# Mutating a minibinder against an OB-fold domain-containing protein

The target is an OB-fold domain-containing protein from Pseudomonadota.

Target sequence: MTAARVLDHVFGAPPIAAGLFDVDTSGAPFLMGGHCDRCDRYVFPYSESCPACLSGMKHVRLGGEGVIYSHTTVRTKPPYGLPQPYSVAFIDLNDAPLRIFALLDHSMAGGFRIGDRVKLKVGVIGHDGEGDPRARGYFTLKDSR

Starting binder sequence: GLLLRFVAKQREDGETRRVRIEIYRDPDTGFYVVKTTLLDEDGNVVSPDGKVDRAIASVPDPLFFAIERN

The two are predicted to dock like this:
Amino acid sequence: MTAARVLDHVFGAPPIAAGLFDVDTSGAPFLMGGHCDRCDRYVFPYSESCPACLSGMKHVRLGGEGVIYSHTTVRTKPPYGLPQPYSVAFIDLNDAPLRIFALLDHSMAGGFRIGDRVKLKVGVIGHDGEGDPRARGYFTLKDSR
Amino acid sequence: GLLLRFVAKQREDGETRRVRIEIYRDPDTGFYVVKTTLLDEDGNVVSPDGKVDRAIASVPDPLFFAIERN
Repeated sequence: MTAARVLDHVFGAPPIAAGLFDVDTSGAPFLMGGHCDRCDRYVFPYSESCPACLSGMKHVRLGGEGVIYSHTTVRTKPPYGLPQPYSVAFIDLNDAPLRIFALLDHSMAGGFRIGDRVKLKVGVIGHDGEGDPRARGYFTLKDSR
Repeated sequence: GLLLRFVAKQREDGETRRVRIEIYRDPDTGFYVVKTTLLDEDGNVVSPDGKVDRAIASVPDPLFFAIERN
């Protein structure tokens, strides 16, 4: 059910890769990852095998909110037609013990600080290796400034 | 090979520290690696060993993945 809605409605273009994110019934995006019941470890993106014990992993919702741990603006040539420069962050997720490396909202460049609360959004950003537009996840400020 | 190298600030235990973050694919294992090296005020390396974290090797988008938070 949810996967079909993601394919039909992910912001005007297919996702850059399958299985990275989905939307709940209210339309809020969330990350999809893996959990190993044996090791109690989480991964993102999903992986079939646990990196510690190689047991099969289960799909799990990781949420879509977190806190900026670190961030920077990258001035080197970006892949996939992303803006130059573009901003990235490590974000500590609220709902899983993971630190996500991700794009920051380009429209909010210069407005991010360590400790800011952020939320996942999905939008068409750049393209794939064939030049086709793709939807990507990125984080923006949860609270307006 | 090396995918990204940049300097950032991180807050640890109430202190803000400058770090060099390097993201690369380890050619021997194929895993993506995040190496964090502490810098001093002048940008010189304080600890050459750095902290190394691993991501899974087959990341579909090198700008969108996680490491464990310890």

Every structure and outcome here reflects a computed picture of the interface, and none comes from an experiment.

1. L63Q/A66Q. Predicted affinity falls sharply from that of the starting design. In a binder loop, L63 rests against target Y86 and F101, whereas Q63 meets target L82 and L103 and forms a backbone hydrogen bond with A102. On binder strand 5, Q66 keeps alanine's nonpolar neighbours but loses the backbone hydrogen bond to target F44. Binder R69 also loses its backbone bond to target P97. Disrupted strand pairing may explain the drop, though neither mutation can be singled out. The starting sequence remains the working design.

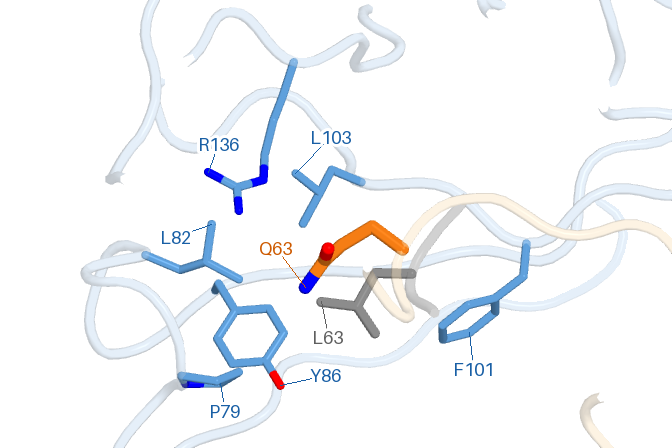
L63Q among target P79, L82, Y86, F101 and L103, with the old side chain gray, the new one orange and target residues blue. Dashes in these pictures mark polar contacts in a single prediction; only those that persist from model to model count as bonds in the text.

2. V45P. The variant is predicted to bind about as well as the working design. Neither valine nor proline makes lasting contact with the target from this binder loop, so the interface has little to register. V45 stays.

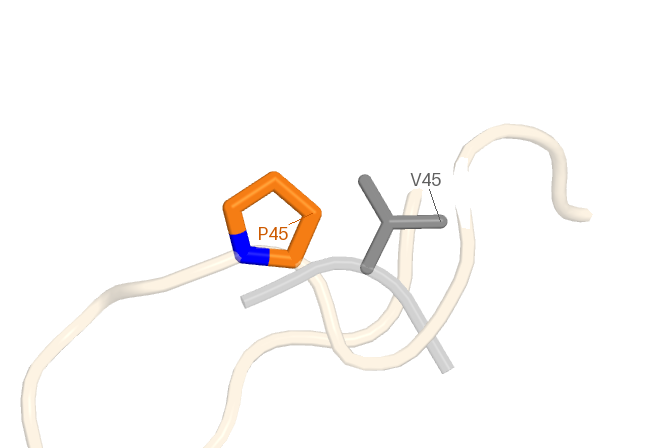
V45P, with no target residue near enough to draw.

3. L4I/F64Y. The modelled interaction gets weaker. On binder strand 1, residue 4 trades target F101 for V74. Binder loop residue F64 occupies a hydrophobic pocket formed by target L20, F21, L31, F44, I100, A102 and G137. Tyrosine reaches target R136 and hydrogen bonds to the G137 backbone, but gives up F21, L31 and I100. Accommodating the hydroxyl may displace the ring, although L4I could share the blame. Both mutations are dropped.

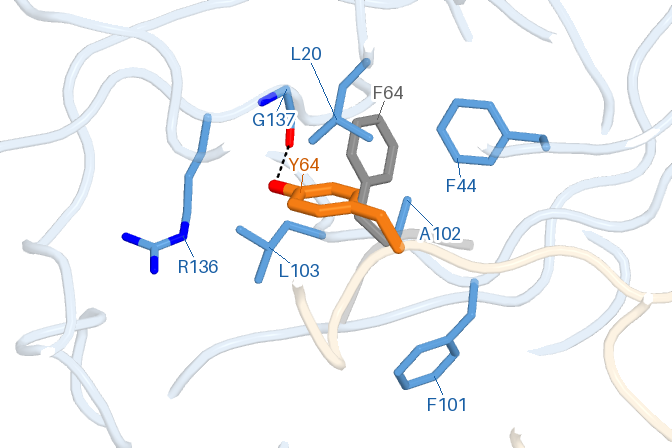
F64Y with target L20, F44, A102, R136 and G137.

4. K9E/L63H. Predicted affinity rises. On binder strand 1, residue 9 only grazes the target around Y69, S70 and I114, before and after. In the loop, H63 gives up leucine's contact with target F101, settles among P79, L82, Y86 and L103, and hydrogen bonds to Y86. A flat ring with polar nitrogens suits a nonpolar patch that also offers a hydroxyl, so L63H is the likelier contributor, though it is not tested alone. Both mutations enter the working design.

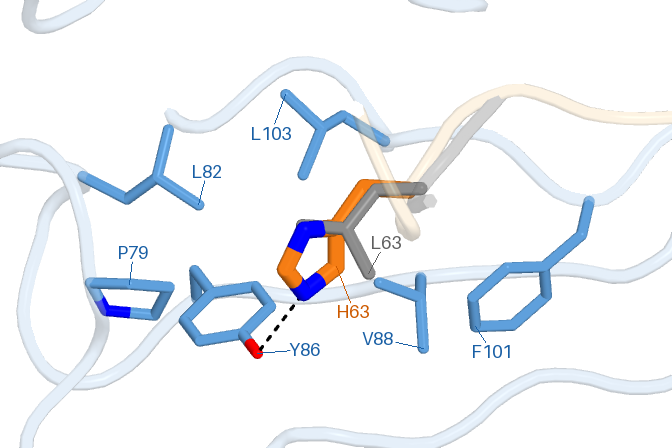
L63H with target P79, L82, Y86, F101 and L103.

5. E9H. Predicted affinity holds steady. Binder H9 skims target Y69, S70, H71 and I114 just as glutamate does, which suggests that a negative charge here adds little. The working design keeps E9.

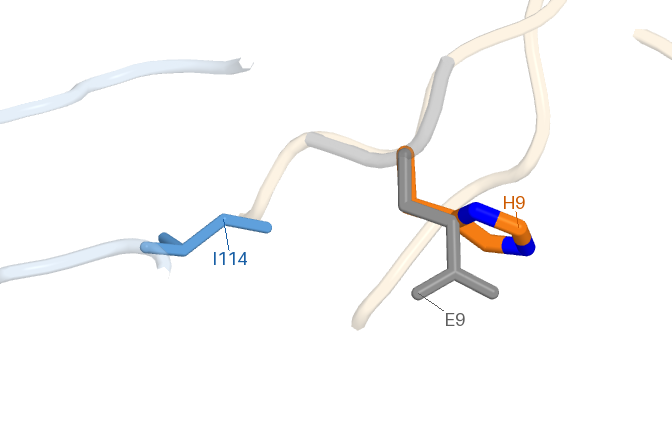
E9H beside target I114.

6. E12M. The modelled interaction is essentially unchanged. On binder strand 1, E12 only brushes target Y69, and methionine finds no consistent partner. Binder A66 also slips away from target L98, at no evident cost. The mutation is not kept.

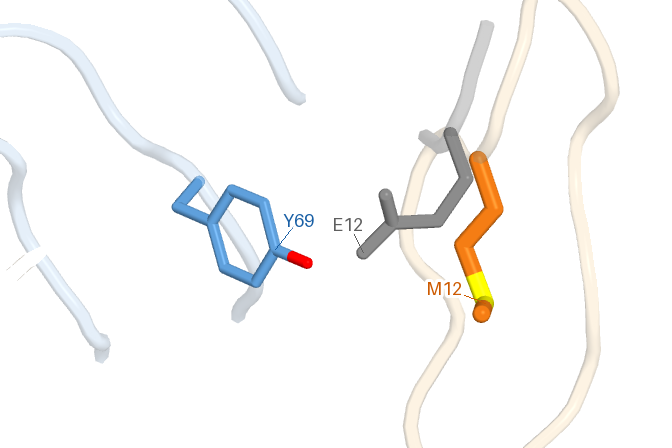
E12M near target Y69.

7. V34F/I67D. This variant is predicted to bind far worse. In the working design, V34 on binder strand 3 touches target F90, while I67 on strand 5 lies against target R99 and pairs with its backbone. The variant cannot be placed reliably on the target, so its contacts are unknown. Phenylalanine may crowd the site, and aspartate generally forms strands poorly, but either explanation is conjecture. Neither mutation is carried forward.

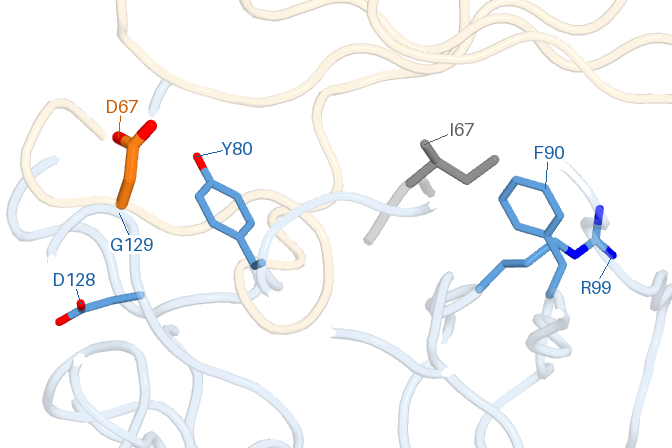
I67D, with the variant overlaid on the earlier design's pose, near target Y80, F90 and R99.

8. F65S. Predicted affinity falls steeply. On binder strand 5, F65 both pairs with the backbone of target F101 and leans against that residue. Serine preserves the hydrogen bond but loses the packing, and neighbouring binder A66 shifts from target L98 to I100. Backbone pairing alone appears insufficient without a substantial nonpolar side chain beside it. F65 is retained.

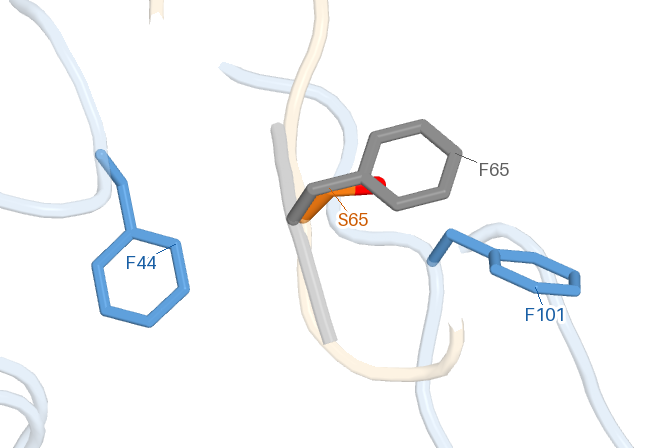
F65S with target F44 and F101.

9. R11Q. There is little change in predicted binding. R11, on binder strand 1, lies along target I114, while the shorter glutamine makes only glancing contact with I114 and Y69. The closer contact and the positive charge both seem dispensable. The working design is unaltered.

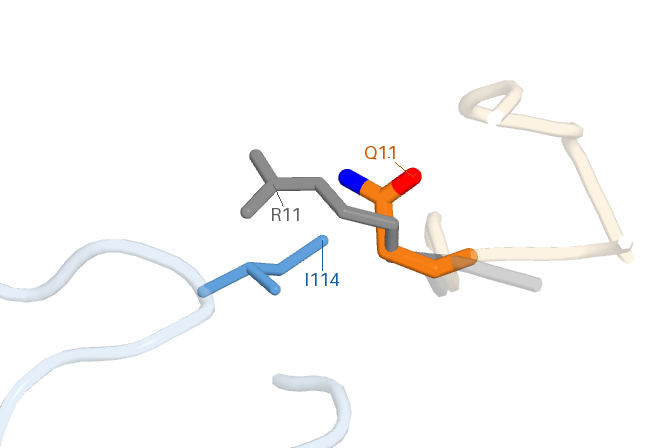
R11Q beside target I114.

10. F64W. The modelled interaction weakens. Tryptophan in this binder loop still reaches target L31, F44 and G137, but loses L20, F21, I100 and A102. The larger ring system probably cannot seat itself in the pocket as phenylalanine does, and a new contact between binder F65 and target F90 does not make up the difference. F64 stays.

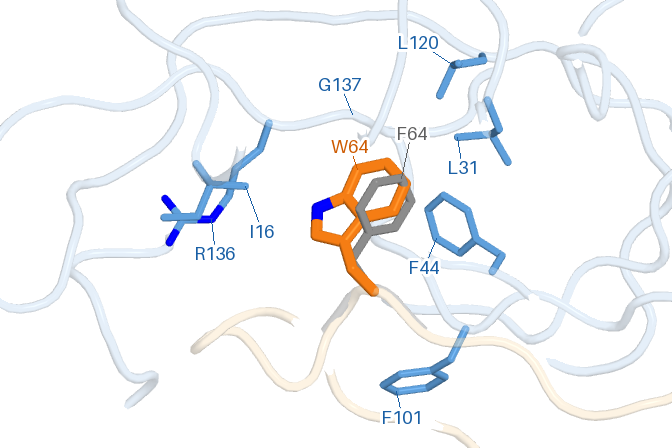
F64W with target I16, L31, F44, L120 and G137.

11. F6H. Predicted affinity falls by a large margin. On binder strand 1, F6 spans target T72, V88 and F101, whereas histidine retains only T72. The more polar ring thus leaves the hydrophobic partners behind, but this variant cannot show whether the cost comes from removing phenylalanine or from introducing histidine. The mutation is discarded.

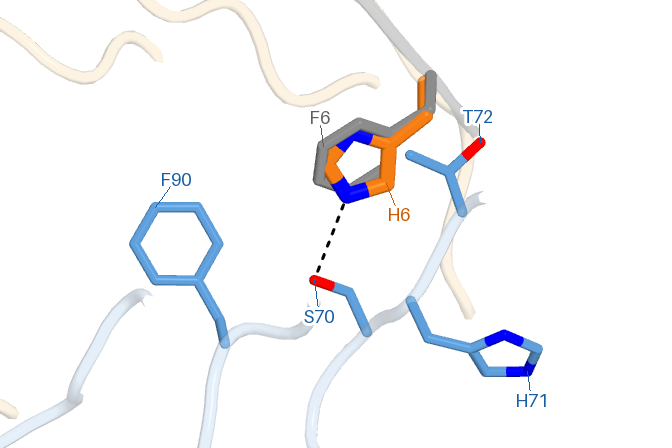
F6H, with the old binder overlaid on the new pose, near target S70, H71, T72 and F90.

12. E68L. The variant is predicted to bind about equally well. Binder strand 5 loses its salt bridge to target R41, and leucine sits only loosely by target R41, Y42, P97 and L98. Elsewhere, binder D61 gains target I16 and binder I67 gains target F90, while binder A66 loses target L98. Either the salt bridge is worth little or these shifts offset it. E68 remains.

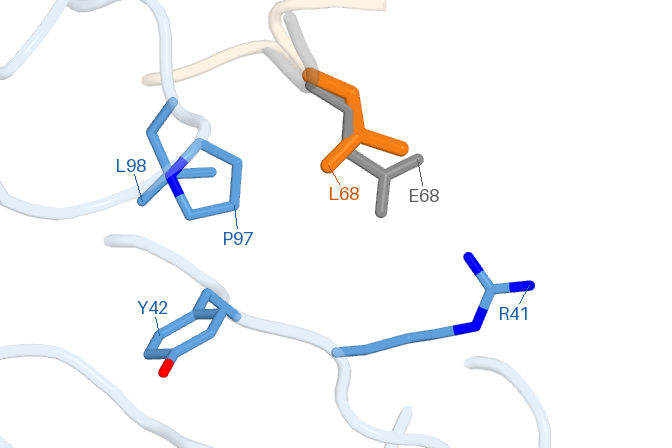
E68L with target R41, Y42, P97 and L98.

13. I56V. The modelled interaction gets stronger. From a binder loop, I56 contacts target V43 and P51. Valine keeps V43 and exchanges P51 for F44 and L98, target residues that also flank binder strand 5. Being one carbon smaller, yet still branched and nonpolar, may let it tuck into that patch more neatly. I56V joins the working design.

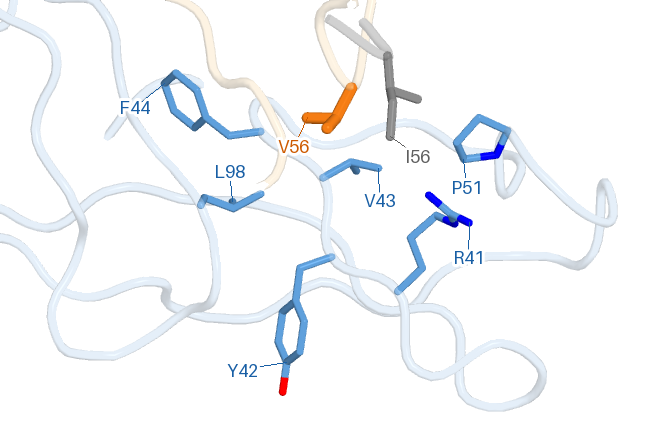
I56V with target V43, F44, P51 and L98.

14. F6D. Predicted affinity stays about level. Binder D6 loses target F101 and scarcely reaches T72, and the hydrogen bonds from binder V7 and Q10 to target T72 and Y69 disappear. However, binder L2 now meets target F101, and binder L4 and V7 lean on target T72. Strand 1 seems able to compensate by rearranging, so phenylalanine is not strictly required. The contacts do not fully explain why histidine fares so much worse in the earlier background. F6 is kept.

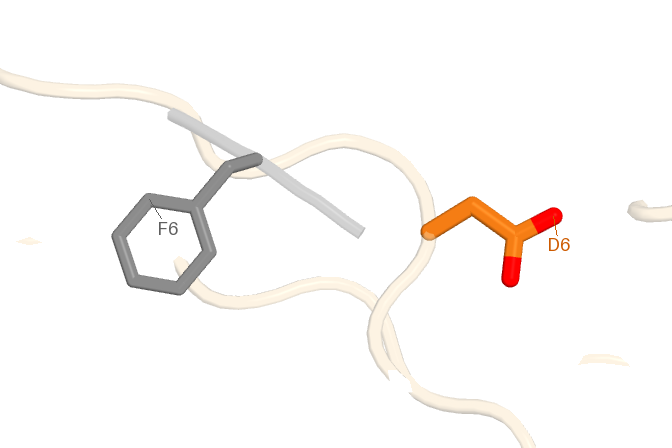
F6D, with the old binder overlaid on the new pose and no target residue near enough to draw.

15. D61I. The modelled interaction is about as strong as before. This binder loop position swaps a salt bridge with target R136 for nonpolar contact with target I16. Binder L4 gains target V74, while binder V56 and P60 lose target F44 and A17, respectively. The exchanges appear to balance, and D61 stays.

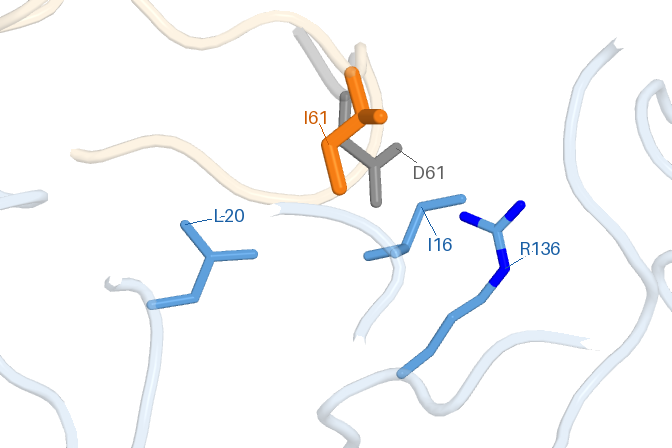
D61I with target I16, L20 and R136.

16. F64W, now alongside V56. The variant is again predicted to bind worse. Of the target pocket residues around binder F64, tryptophan keeps only L31, F44 and G137, and binder V56 and P60 also lose target F44 and A17. Seeing the same pocket losses in a second background supports a mismatch of shape. The mutation is dropped.

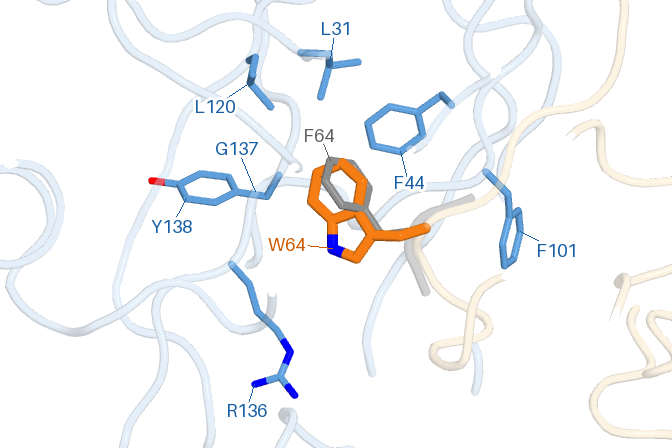
F64W with target L31, F44, R136, G137 and Y138.

17. V59S. Predicted affinity rises. Both valine and serine rest on target P45 from this binder loop. Binder A57 gains contact with target V43, while binder V56 loses target F44 and binder E12 loses a hydrogen bond to target Y69. A smaller, polar residue may let the loop settle differently, but the contacts give no clear reason for the gain. V59S enters the working design.

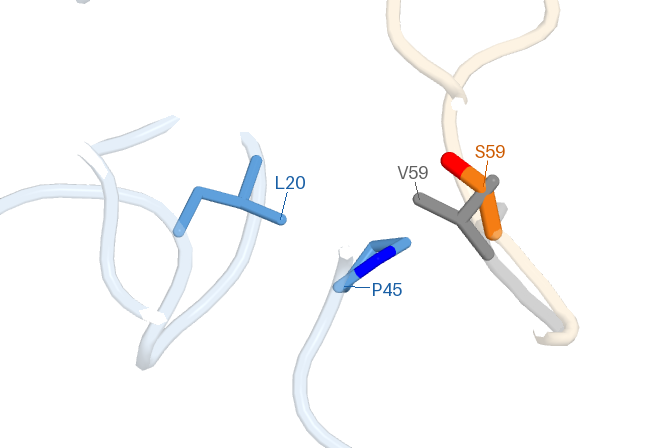
V59S with target L20 and P45.

18. E12Q. Predicted binding hardly moves. On binder strand 1, the faint contact between E12 and target Y69 fades with glutamine, and binder Q10 loses its hydrogen bond to the same tyrosine. As with E12M, this part of the interface seems forgiving. The mutation is not adopted.

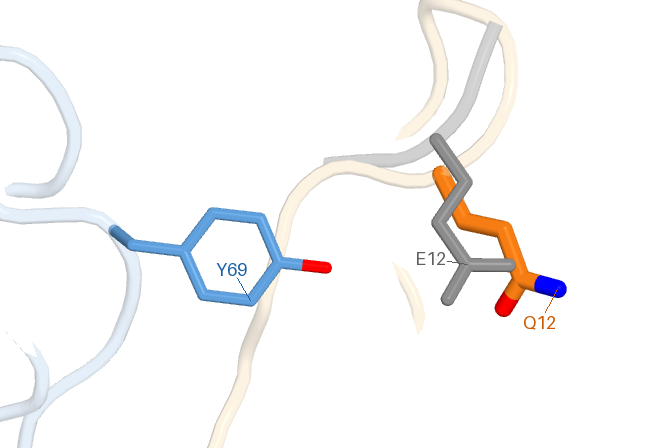
E12Q near target Y69.

The best design overall is variant 17, which carries K9E/I56V/V59S/L63H. It is predicted to bind far better than the starting design, and its interface is modelled with confidence.

Final sequence: GLLLRFVAEQREDGETRRVRIEIYRDPDTGFYVVKTTLLDEDGNVVSPDGKVDRAVASSPDPHFFAIERN

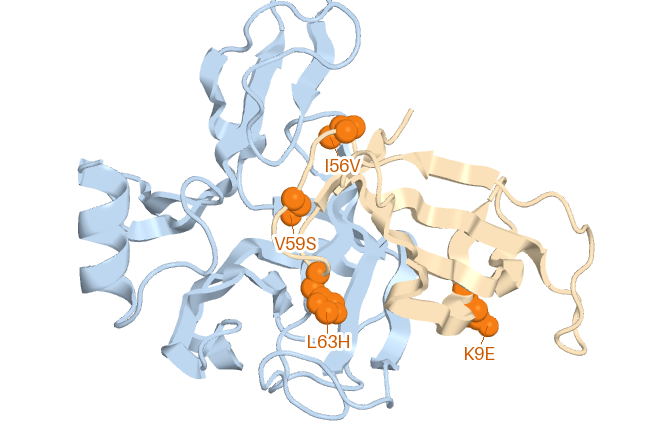
The final complex, with the target pale blue, the binder pale orange and side chains that differ from the start shown as orange spheres.

The predictions favor a binder that pairs a strand with the target's backbone and covers the hydrophobic surface beside it. Binder F65, I67 and R69 make backbone hydrogen bonds to target F101, R99 and P97. Position 65 appears to need a large nonpolar side chain against target F101. At position 64, phenylalanine fills the pocket around target L31 and F44 more completely than tryptophan or tyrosine. Alanine at 66 and isoleucine at 67 are prudent to keep, although their replacements are seen only in double mutants.

In the preceding binder loop, the predictions favor modest size: valine at 56 against target V43 and L98, and serine at 59 by target P45. Histidine at 63, hydrogen bonded to target Y86, is favored in combination with K9E. On binder strand 1, phenylalanine at 6 is a sound choice for covering target T72, V88 and F101, though aspartate is tolerated as neighbouring contacts rearrange.

The clearest things to avoid in the binder are serine at 65, tryptophan at 64 and histidine at 6. The single mutations tried at binder positions 9, 11, 12 and 45, and those removing the salt bridges at 61 and 68, leave predicted affinity about the same. In these models, the target rewards close nonpolar fit and intact strand pairing more than charge pairing.